# Side-chain replacements in an antibody Fv against a bacterial AraC family transcriptional regulator

The site on this bacterial AraC family transcriptional regulator is mostly helical and polar, with charged side chains beside an exposed stretch of loop backbone. An antibody that covers it must compensate for the water it strips from these groups.

Target sequence: MKHALEHILNHYQDSFRIEDLAQLVKMSVPSFHRNFKEITGMSPIQFQKQLRLQEARRLLLSGSENAADAAFQVGYESPTQFSREYSRMFGVPPKEDMKRFKVTRDRIRQLFDRIGVPGV

Starting Fv: VH: QVQLVESGGGVVQPGRSLRLSCAASGFSISNYRMHWVRQAPGKGLEWVALIFDGRDITYYADSVKGRFTISRDNSKNTVYLQVNTLRAEDTALYYCARDAGDYGTDIENDSLYWGQGTLVTVSS VL: QSVLTQPPSVSAAPGQMVTISCSGSSSNDDLDYVSWYQHLPGTAPKLLIYDASKRPSGIPDRFSGSKSGTSVTLGITGLQTGDEADYYCGTFDFDRMVTVFGGGTKLTVL

Computed backbone of the complex, before any changes:
Amino acid sequence: MKHALEHILNHYQDSFRIEDLAQLVKMSVPSFHRNFKEITGMSPIQFQKQLRLQEARRLLLSGSENAADAAFQVGYESPTQFSREYSRMFGVPPKEDMKRFKVTRDRIRQLFDRIGVPGV
Amino acid sequence: QVQLVESGGGVVQPGRSLRLSCAASGFSISNYRMHWVRQAPGKGLEWVALIFDGRDITYYADSVKGRFTISRDNSKNTVYLQVNTLRAEDTALYYCARDAGDYGTDIENDSLYWGQGTLVTVSS
Amino acid sequence: QSVLTQPPSVSAAPGQMVTISCSGSSSNDDLDYVSWYQHLPGTAPKLLIYDASKRPSGIPDRFSGSKSGTSVTLGITGLQTGDEADYYCGTFDFDRMVTVFGGGTKLTVL
């Protein structure tokens, strides 16, 4: 099971088949799915989605990627599917999330400028 | 078996308030987005509000924003809609709906599972 | 105001087929995530089709969904008198964080 977790952690950008993961750890598909859920609390596909969307959010909020590029980088082929899943997970659309974060960051920078702290 | 049972509807005068309840069974509301949808007499379906799974994130239709409040009590497995400053156009059958897609499943979609509704009539 | 447009009514005889269209406005709705609901008088609305073309467990295959261009279509074959109902398309608008329904289509089985 540790091997399957590590595989997903290192390859979450790529699609995978549950059969291939089960074979990697020498388990039947039903047994693998059950054990994975017992350990992680979620299915392999949901685990991958968590990794993809958390990383996409990090990329968006870092300011280095727009929404479409972040979606592509973490393995989404559909910007609409990305926005749907992002919004479901975080409760806010990707573009609005970026907009709100930029406003907050600009306010914090202006505060540091006002009190004389070198740039952040 | 999944079930949603709405209550708290009735006949009220304009400007008054009601609290609608949606008691859920067969699943935990903390794992789903929950919605209110209404249907005025002779009209189609109109989405009213949603509350996110286990969080205080809410969204409202423009027609009710500022007057209605959706909330939940996870310990009672119940969703509420506080309907304030009622108007004649708020007369409708109010449905509670569960967003499909359990976080514990491989299937996610934004389709709805519905209750039977509770009737609100705003009449002078 | 609805961004999904449906015909107000359709009708056909028992055993025949009907289609009900649902078209998006010019605001770039993604029709891949449209659901169809059957609303029989005196009952809760019931999910028939999700993600434009997928049937939930327990829905007969005489109900079908398809997408073409800027519209989705509900198909009902082998019409029965029990199919007489209102039919709604709906989708979640992720930019506005609201659910949008079509105006509904009344199906009469003659």

All structures and outcomes described here come from computational prediction, not from measurement. Binder residues are marked HC (heavy chain) or LC (light chain), and unmarked residues belong to the target. Numbering is sequential along each chain and follows no antibody scheme.

## HC N109T

HC N109, in CDR-H3, only grazes the target's R84 and R88. With threonine here, the design ranks about level with the start and is not kept. The backbone of HC T109 hydrogen-bonds to R88, but LC Y33 stops packing against T80, so gain and loss may cancel.

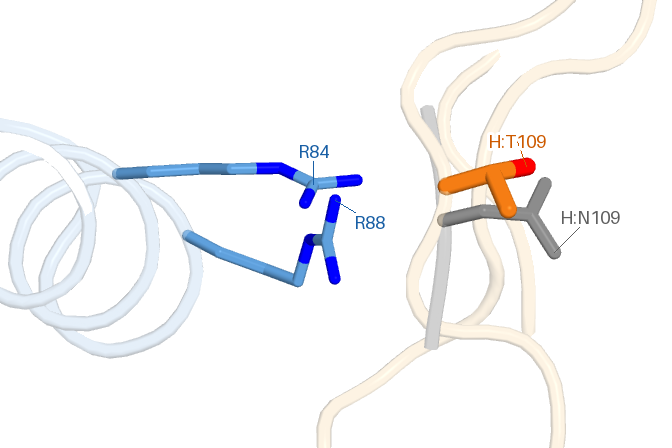
HC N109T beside R84 and R88, with the old side chain in gray, the new one in orange and target residues in blue. Each close-up shows one of several predicted models, with close polar atoms joined by dashes; the description keeps to bonds found in a majority of the models.

## HC A100L, HC D106W and HC D110L

In CDR-H3, HC A100 brushes R88, HC D106 brushes S43, I45 and Q46, and HC D110 forms salt bridges with R84 and R88. Making all three large and hydrophobic gives far lower predicted affinity, and no reliable pose emerges. Removing a carboxylate from between two arginines is a plausible cause, although added bulk may contribute.

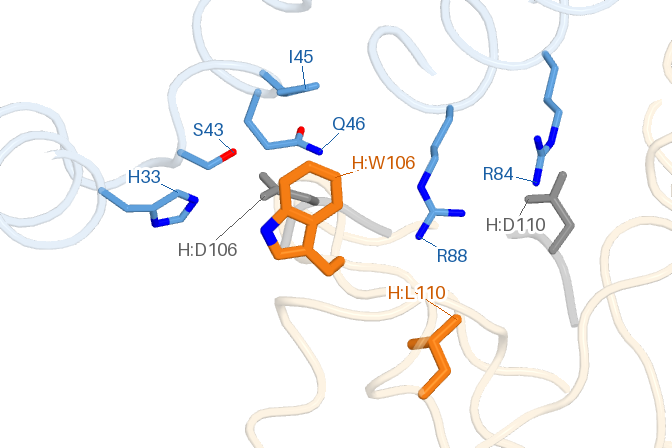
HC D106W and HC D110L, laid onto the earlier pose, with S43, I45, Q46, R84 and R88.

## HC F52H, HC E108T and LC F94A

HC F52 in CDR-H2 rests against R88 and G91, and LC F94 in CDR-L3 against R84 and S87. HC E108 in CDR-H3 forms a salt bridge with K49 and a backbone hydrogen bond to R84, but lies near the like-charged E85. The triple replacement is predicted to bind far more tightly and becomes the best design so far.

HC H52 still packs against G91 and now hydrogen-bonds to the backbone of R88 and G91. HC T108 sheds both the salt bridge and the likely repulsion. LC A94 fits against S83 and R84, while neighboring LC D95 gains a hydrogen bond to S83. Better polar pairing probably helps, but no single replacement can be credited.

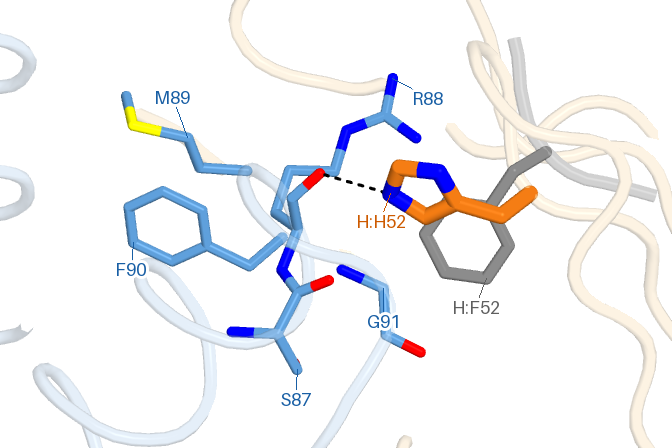
HC F52H beside target residues S87 through G91.

## HC I107T

HC I107 in CDR-H3 has no lasting contact with the target. Threonine leaves predicted affinity essentially unchanged and is not adopted. It makes no steady contact either, which suggests that polarity matters little here.

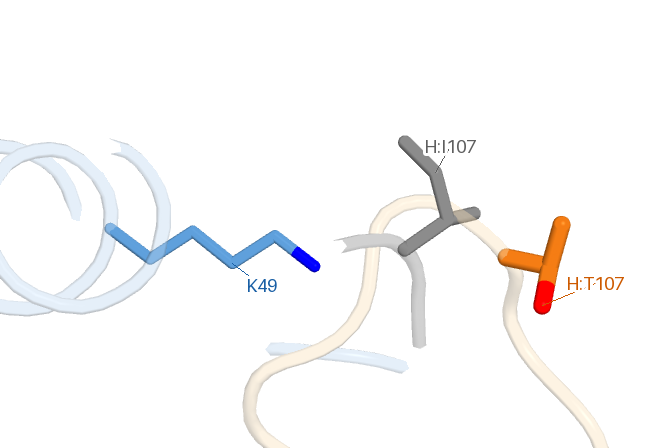
HC I107T with the target's K49.

## HC D102S, HC D110Q and LC D51S

HC D102 in CDR-H3 lightly touches Q46 and R88, while HC D110 and LC D51 (CDR-L2) both form salt bridges with R84. Neutralizing all three makes the design rank far worse, and it cannot be placed on the target with confidence. R84 probably needs acidic partners, though the individual effects are unresolved.

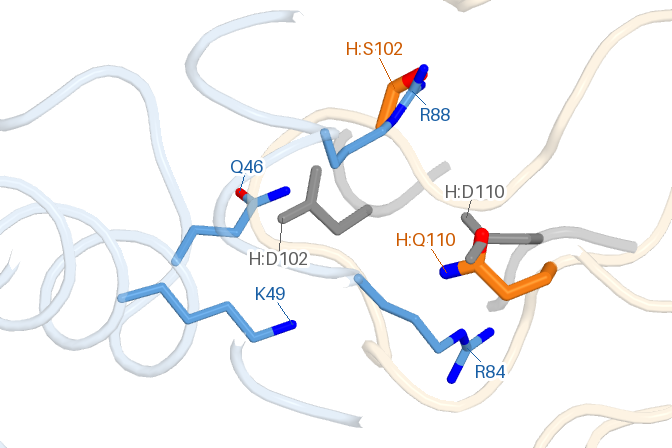
HC D102S and HC D110Q, laid onto the earlier pose, with Q46, K49, R84 and R88.

## LC D30A

LC D30 in CDR-L1 packs against T80 and hydrogen-bonds to it. Alanine is computed to be roughly neutral, and aspartate stays. LC A30 hardly reaches T80, so that hydrogen bond appears dispensable.

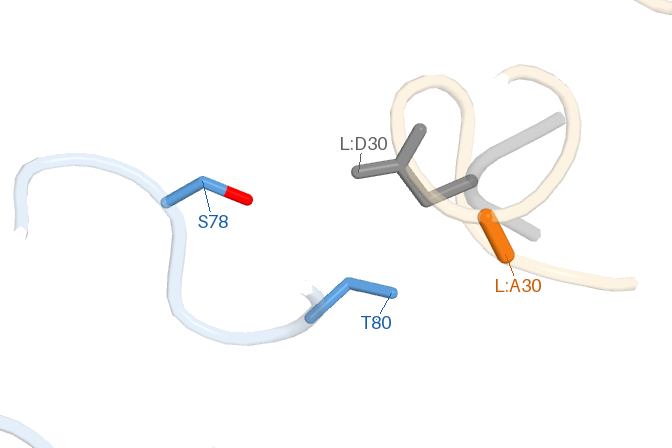
LC D30A near S78 and T80.

## HC N31D, HC D53P and HC G104D

HC N31 (CDR-H1) has no steady contact, HC D53 (CDR-H2) grazes R88, and HC G104 (CDR-H3) grazes K37 and Q46. The combination ranks alongside the best design so far without displacing it. Of the new residues, only HC D104 engages the target, through a hydrogen bond to S43 that may just repay its desolvation.

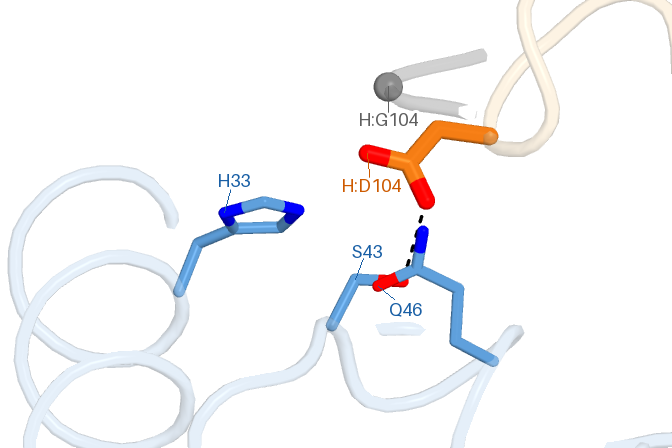
HC G104D with H33, S43 and Q46, the old binder laid onto the new pose.

## HC D53P

Here proline alone replaces HC D53, which skims R88. Predicted affinity stays about the same, and the replacement is dropped. HC P53 makes no steady contact, while HC H52 gains packing against R88. The loop seems to tolerate the constraint.

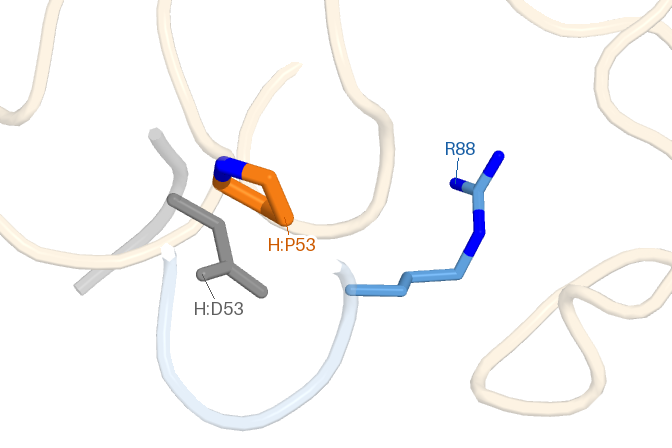
HC D53P near R88.

## HC A100Y

In the best design so far, HC A100 of CDR-H3 has no steady target contact. Tyrosine is computed to be favorable and is carried forward. HC Y100 makes no steady contact either, but HC D106 gains a hydrogen bond to S43 and another, through its backbone, to K49. The ring may act indirectly by settling the loop.

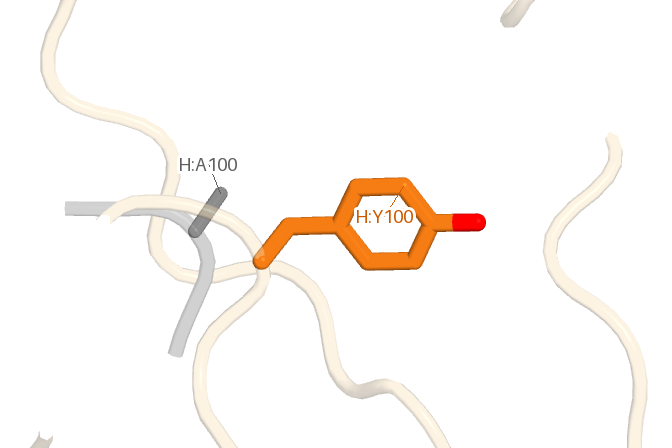
HC A100Y, with no target residue close enough to be drawn.

## HC Y103E, HC N109S and HC D110E

In CDR-H3, HC Y103 packs against R88, HC N109 brushes R84 and R88, and HC D110 forms salt bridges with both. This design is predicted to bind more weakly. HC E103 loses contact, HC S109 adds a backbone hydrogen bond to R88, and HC E110 packs against R84 but keeps only the R88 salt bridge. Hydrogen bonds from HC D106 and HC T108 also disappear. Negative charge alone seems insufficient without the right reach and loop geometry.

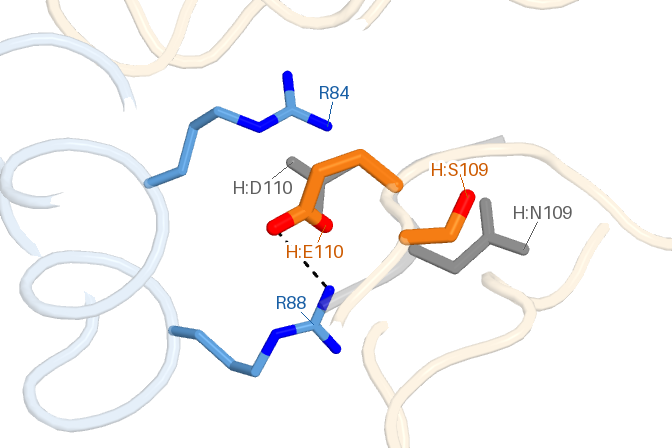
HC D110E and HC N109S with R84 and R88.

## HC I107V, HC N109T and LC D29G

HC I107 lacks steady contact, HC N109 grazes R84 and R88, and LC D29 in CDR-L1 grazes S78 and T80. Together the replacements rank worse. Among them, only HC T109 retains a faint contact, with R84, and elsewhere HC T108 gains a hydrogen bond to K49. The contacts do not explain the decline.

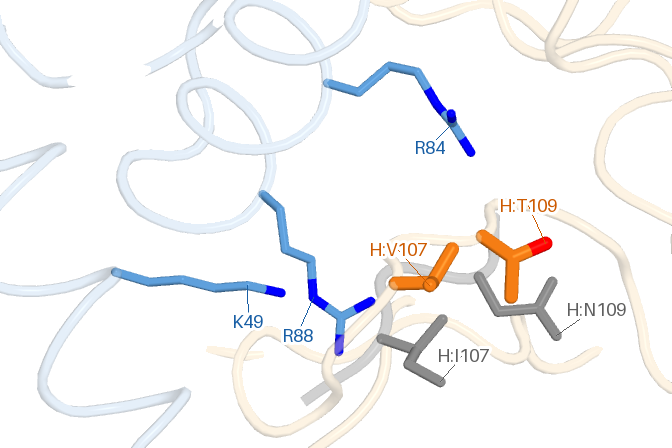
HC N109T and HC I107V with K49, R84 and R88.

## HC Y103N, HC G104Y and HC I107R

HC Y103 lies against R88, the backbone of HC G104 hydrogen-bonds to Q46, and HC I107 has no steady partner. Predicted affinity hardly moves, so the earlier residues remain. The new ones touch the target only lightly, but the backbone of HC T105 takes over the bond to Q46, possibly compensating.

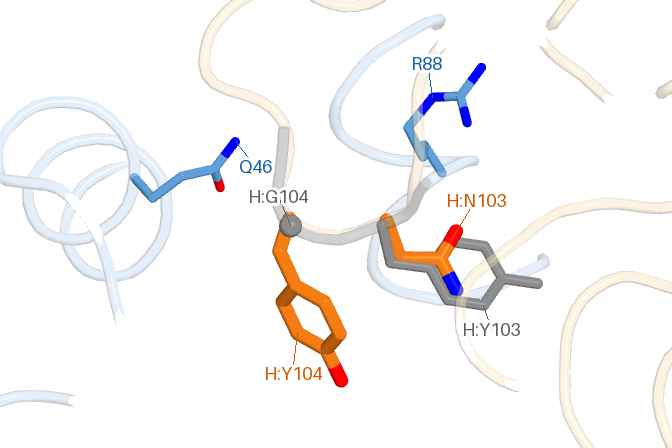
HC Y103N and HC G104Y with Q46 and R88.

## HC Y59K, HC T105H and LC D29Y

HC Y59 in CDR-H2 hydrogen-bonds to the backbone of G91. HC T105 (CDR-H3) merely brushes Q46 and K49, as LC D29 does S78 and T80. The design ranks far worse and yields no dependable pose. Lysine may forfeit the G91 bond while bringing positive charge toward the target's R100, but the other replacements could share the blame.

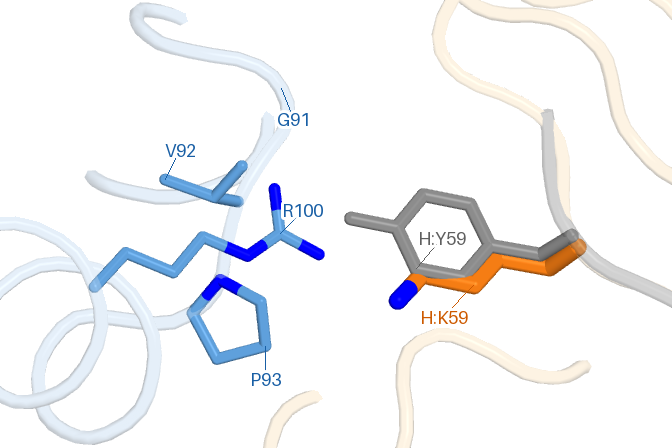
HC Y59K, laid onto the earlier pose, with G91, V92, P93 and R100.

## LC Y33K

LC Y33 in CDR-L1 packs across T80, Q81 and R84. With lysine, predicted affinity is lower. LC K33 hydrogen-bonds to Q81 and still lies against R84, but loses T80. A flexible cation probably suits this arginine-bearing surface less well than a broad, neutral ring.

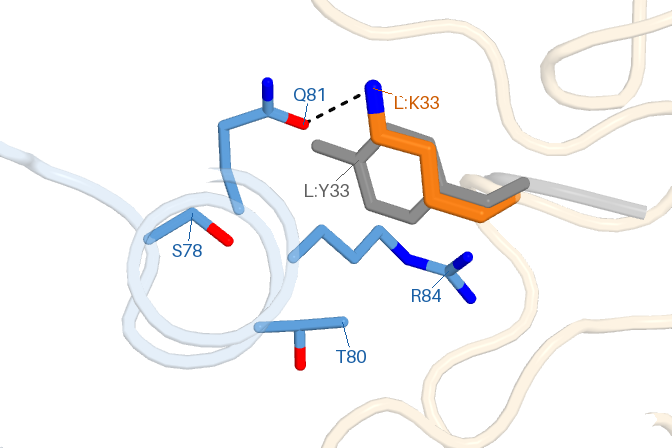
LC Y33K with S78, T80, Q81 and R84.

## HC G101Y, HC D106Y and LC F92N

The backbone of HC G101 in CDR-H3 hydrogen-bonds to R88. HC D106 bonds to S43 and K49 and packs against I45, while LC F92 (CDR-L3) grazes S87. The set is computed to be strongly unfavorable.

HC Y101 trades the hydrogen bond for packing, HC Y106 keeps the backbone bond to K49 but not the bond to S43, and LC N92 loses contact. R88 now pairs with HC D53 in place of HC D110 and lies against the like-charged HC R33. The added rings may disturb the polar network of CDR-H3 more than the new contacts can offset.

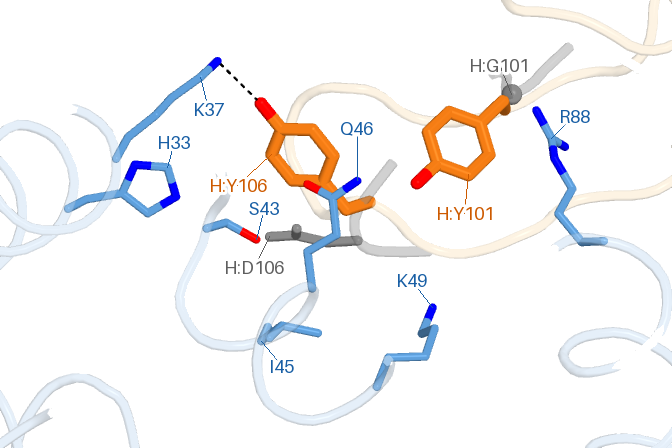
HC D106Y and HC G101Y with target residues including S43, I45, Q46, K49 and R88.

## HC H52F, HC D106Q and LC A94Q

HC H52 now hydrogen-bonds to the backbone of S87 and R88, HC D106 engages S43, I45 and K49, and LC A94 sits against S83 and R84. The design is predicted to bind far more weakly. HC F52 packs against R88 and G91 without hydrogen bonds, and HC Q106 disengages. LC Q94 keeps its packing, but LC D95 and LC D30 lose their bonds to S83 and T80, respectively. These losses probably outweigh new bonds from HC R55 to the backbone of R88 and M89.

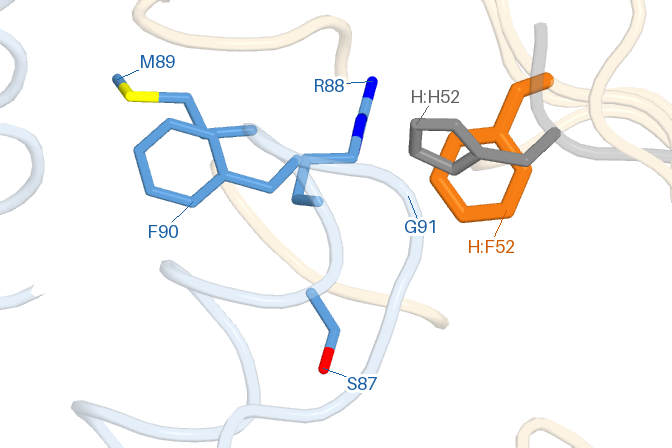
HC H52F beside target residues S87 through G91.

## HC F52H, HC A100Y, HC E108T and LC F94A together

The best design overall carries these four replacements. It ranks far better than the start, and its interface is predicted with moderate confidence.

Final Fv: VH: QVQLVESGGGVVQPGRSLRLSCAASGFSISNYRMHWVRQAPGKGLEWVALIHDGRDITYYADSVKGRFTISRDNSKNTVYLQVNTLRAEDTALYYCARDYGDYGTDITNDSLYWGQGTLVTVSS VL: QSVLTQPPSVSAAPGQMVTISCSGSSSNDDLDYVSWYQHLPGTAPKLLIYDASKRPSGIPDRFSGSKSGTSVTLGITGLQTGDEADYYCGTFDADRMVTVFGGGTKLTVL

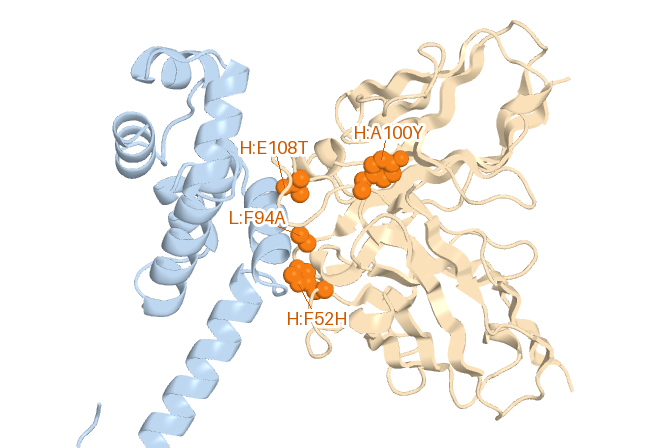
The whole final complex, with the target in pale blue, the binder in pale orange and side chains that differ from the start as orange spheres.

## What the target wants from a binder

The predictions favor well-placed carboxylates around R84 and R88: HC D110 between them, LC D51 at R84 and HC D99 at R88. Every design that replaces HC D110 ranks worse, even with glutamate, though always alongside other changes. Tyrosine is preferred to lysine at LC 33, against R84.

Along the backbone from S87 to G91, the favored designs place rings that can hydrogen-bond, HC H52 and HC Y59. They also have a small residue at LC 94, neutral threonine at HC 108 and aspartate at HC 106, although all these preferences rest on combined replacements. Tyrosine at HC 100 helps as a single replacement, apparently indirectly.

The predictions argue against neutralizing the central acids, putting lysine at the contacting tyrosines LC Y33 and HC Y59, or crowding the contact positions of CDR-H3 with several bulky side chains. HC 53, HC 107, HC 109 and LC 30 each accept the single replacement tried, without predicted gain.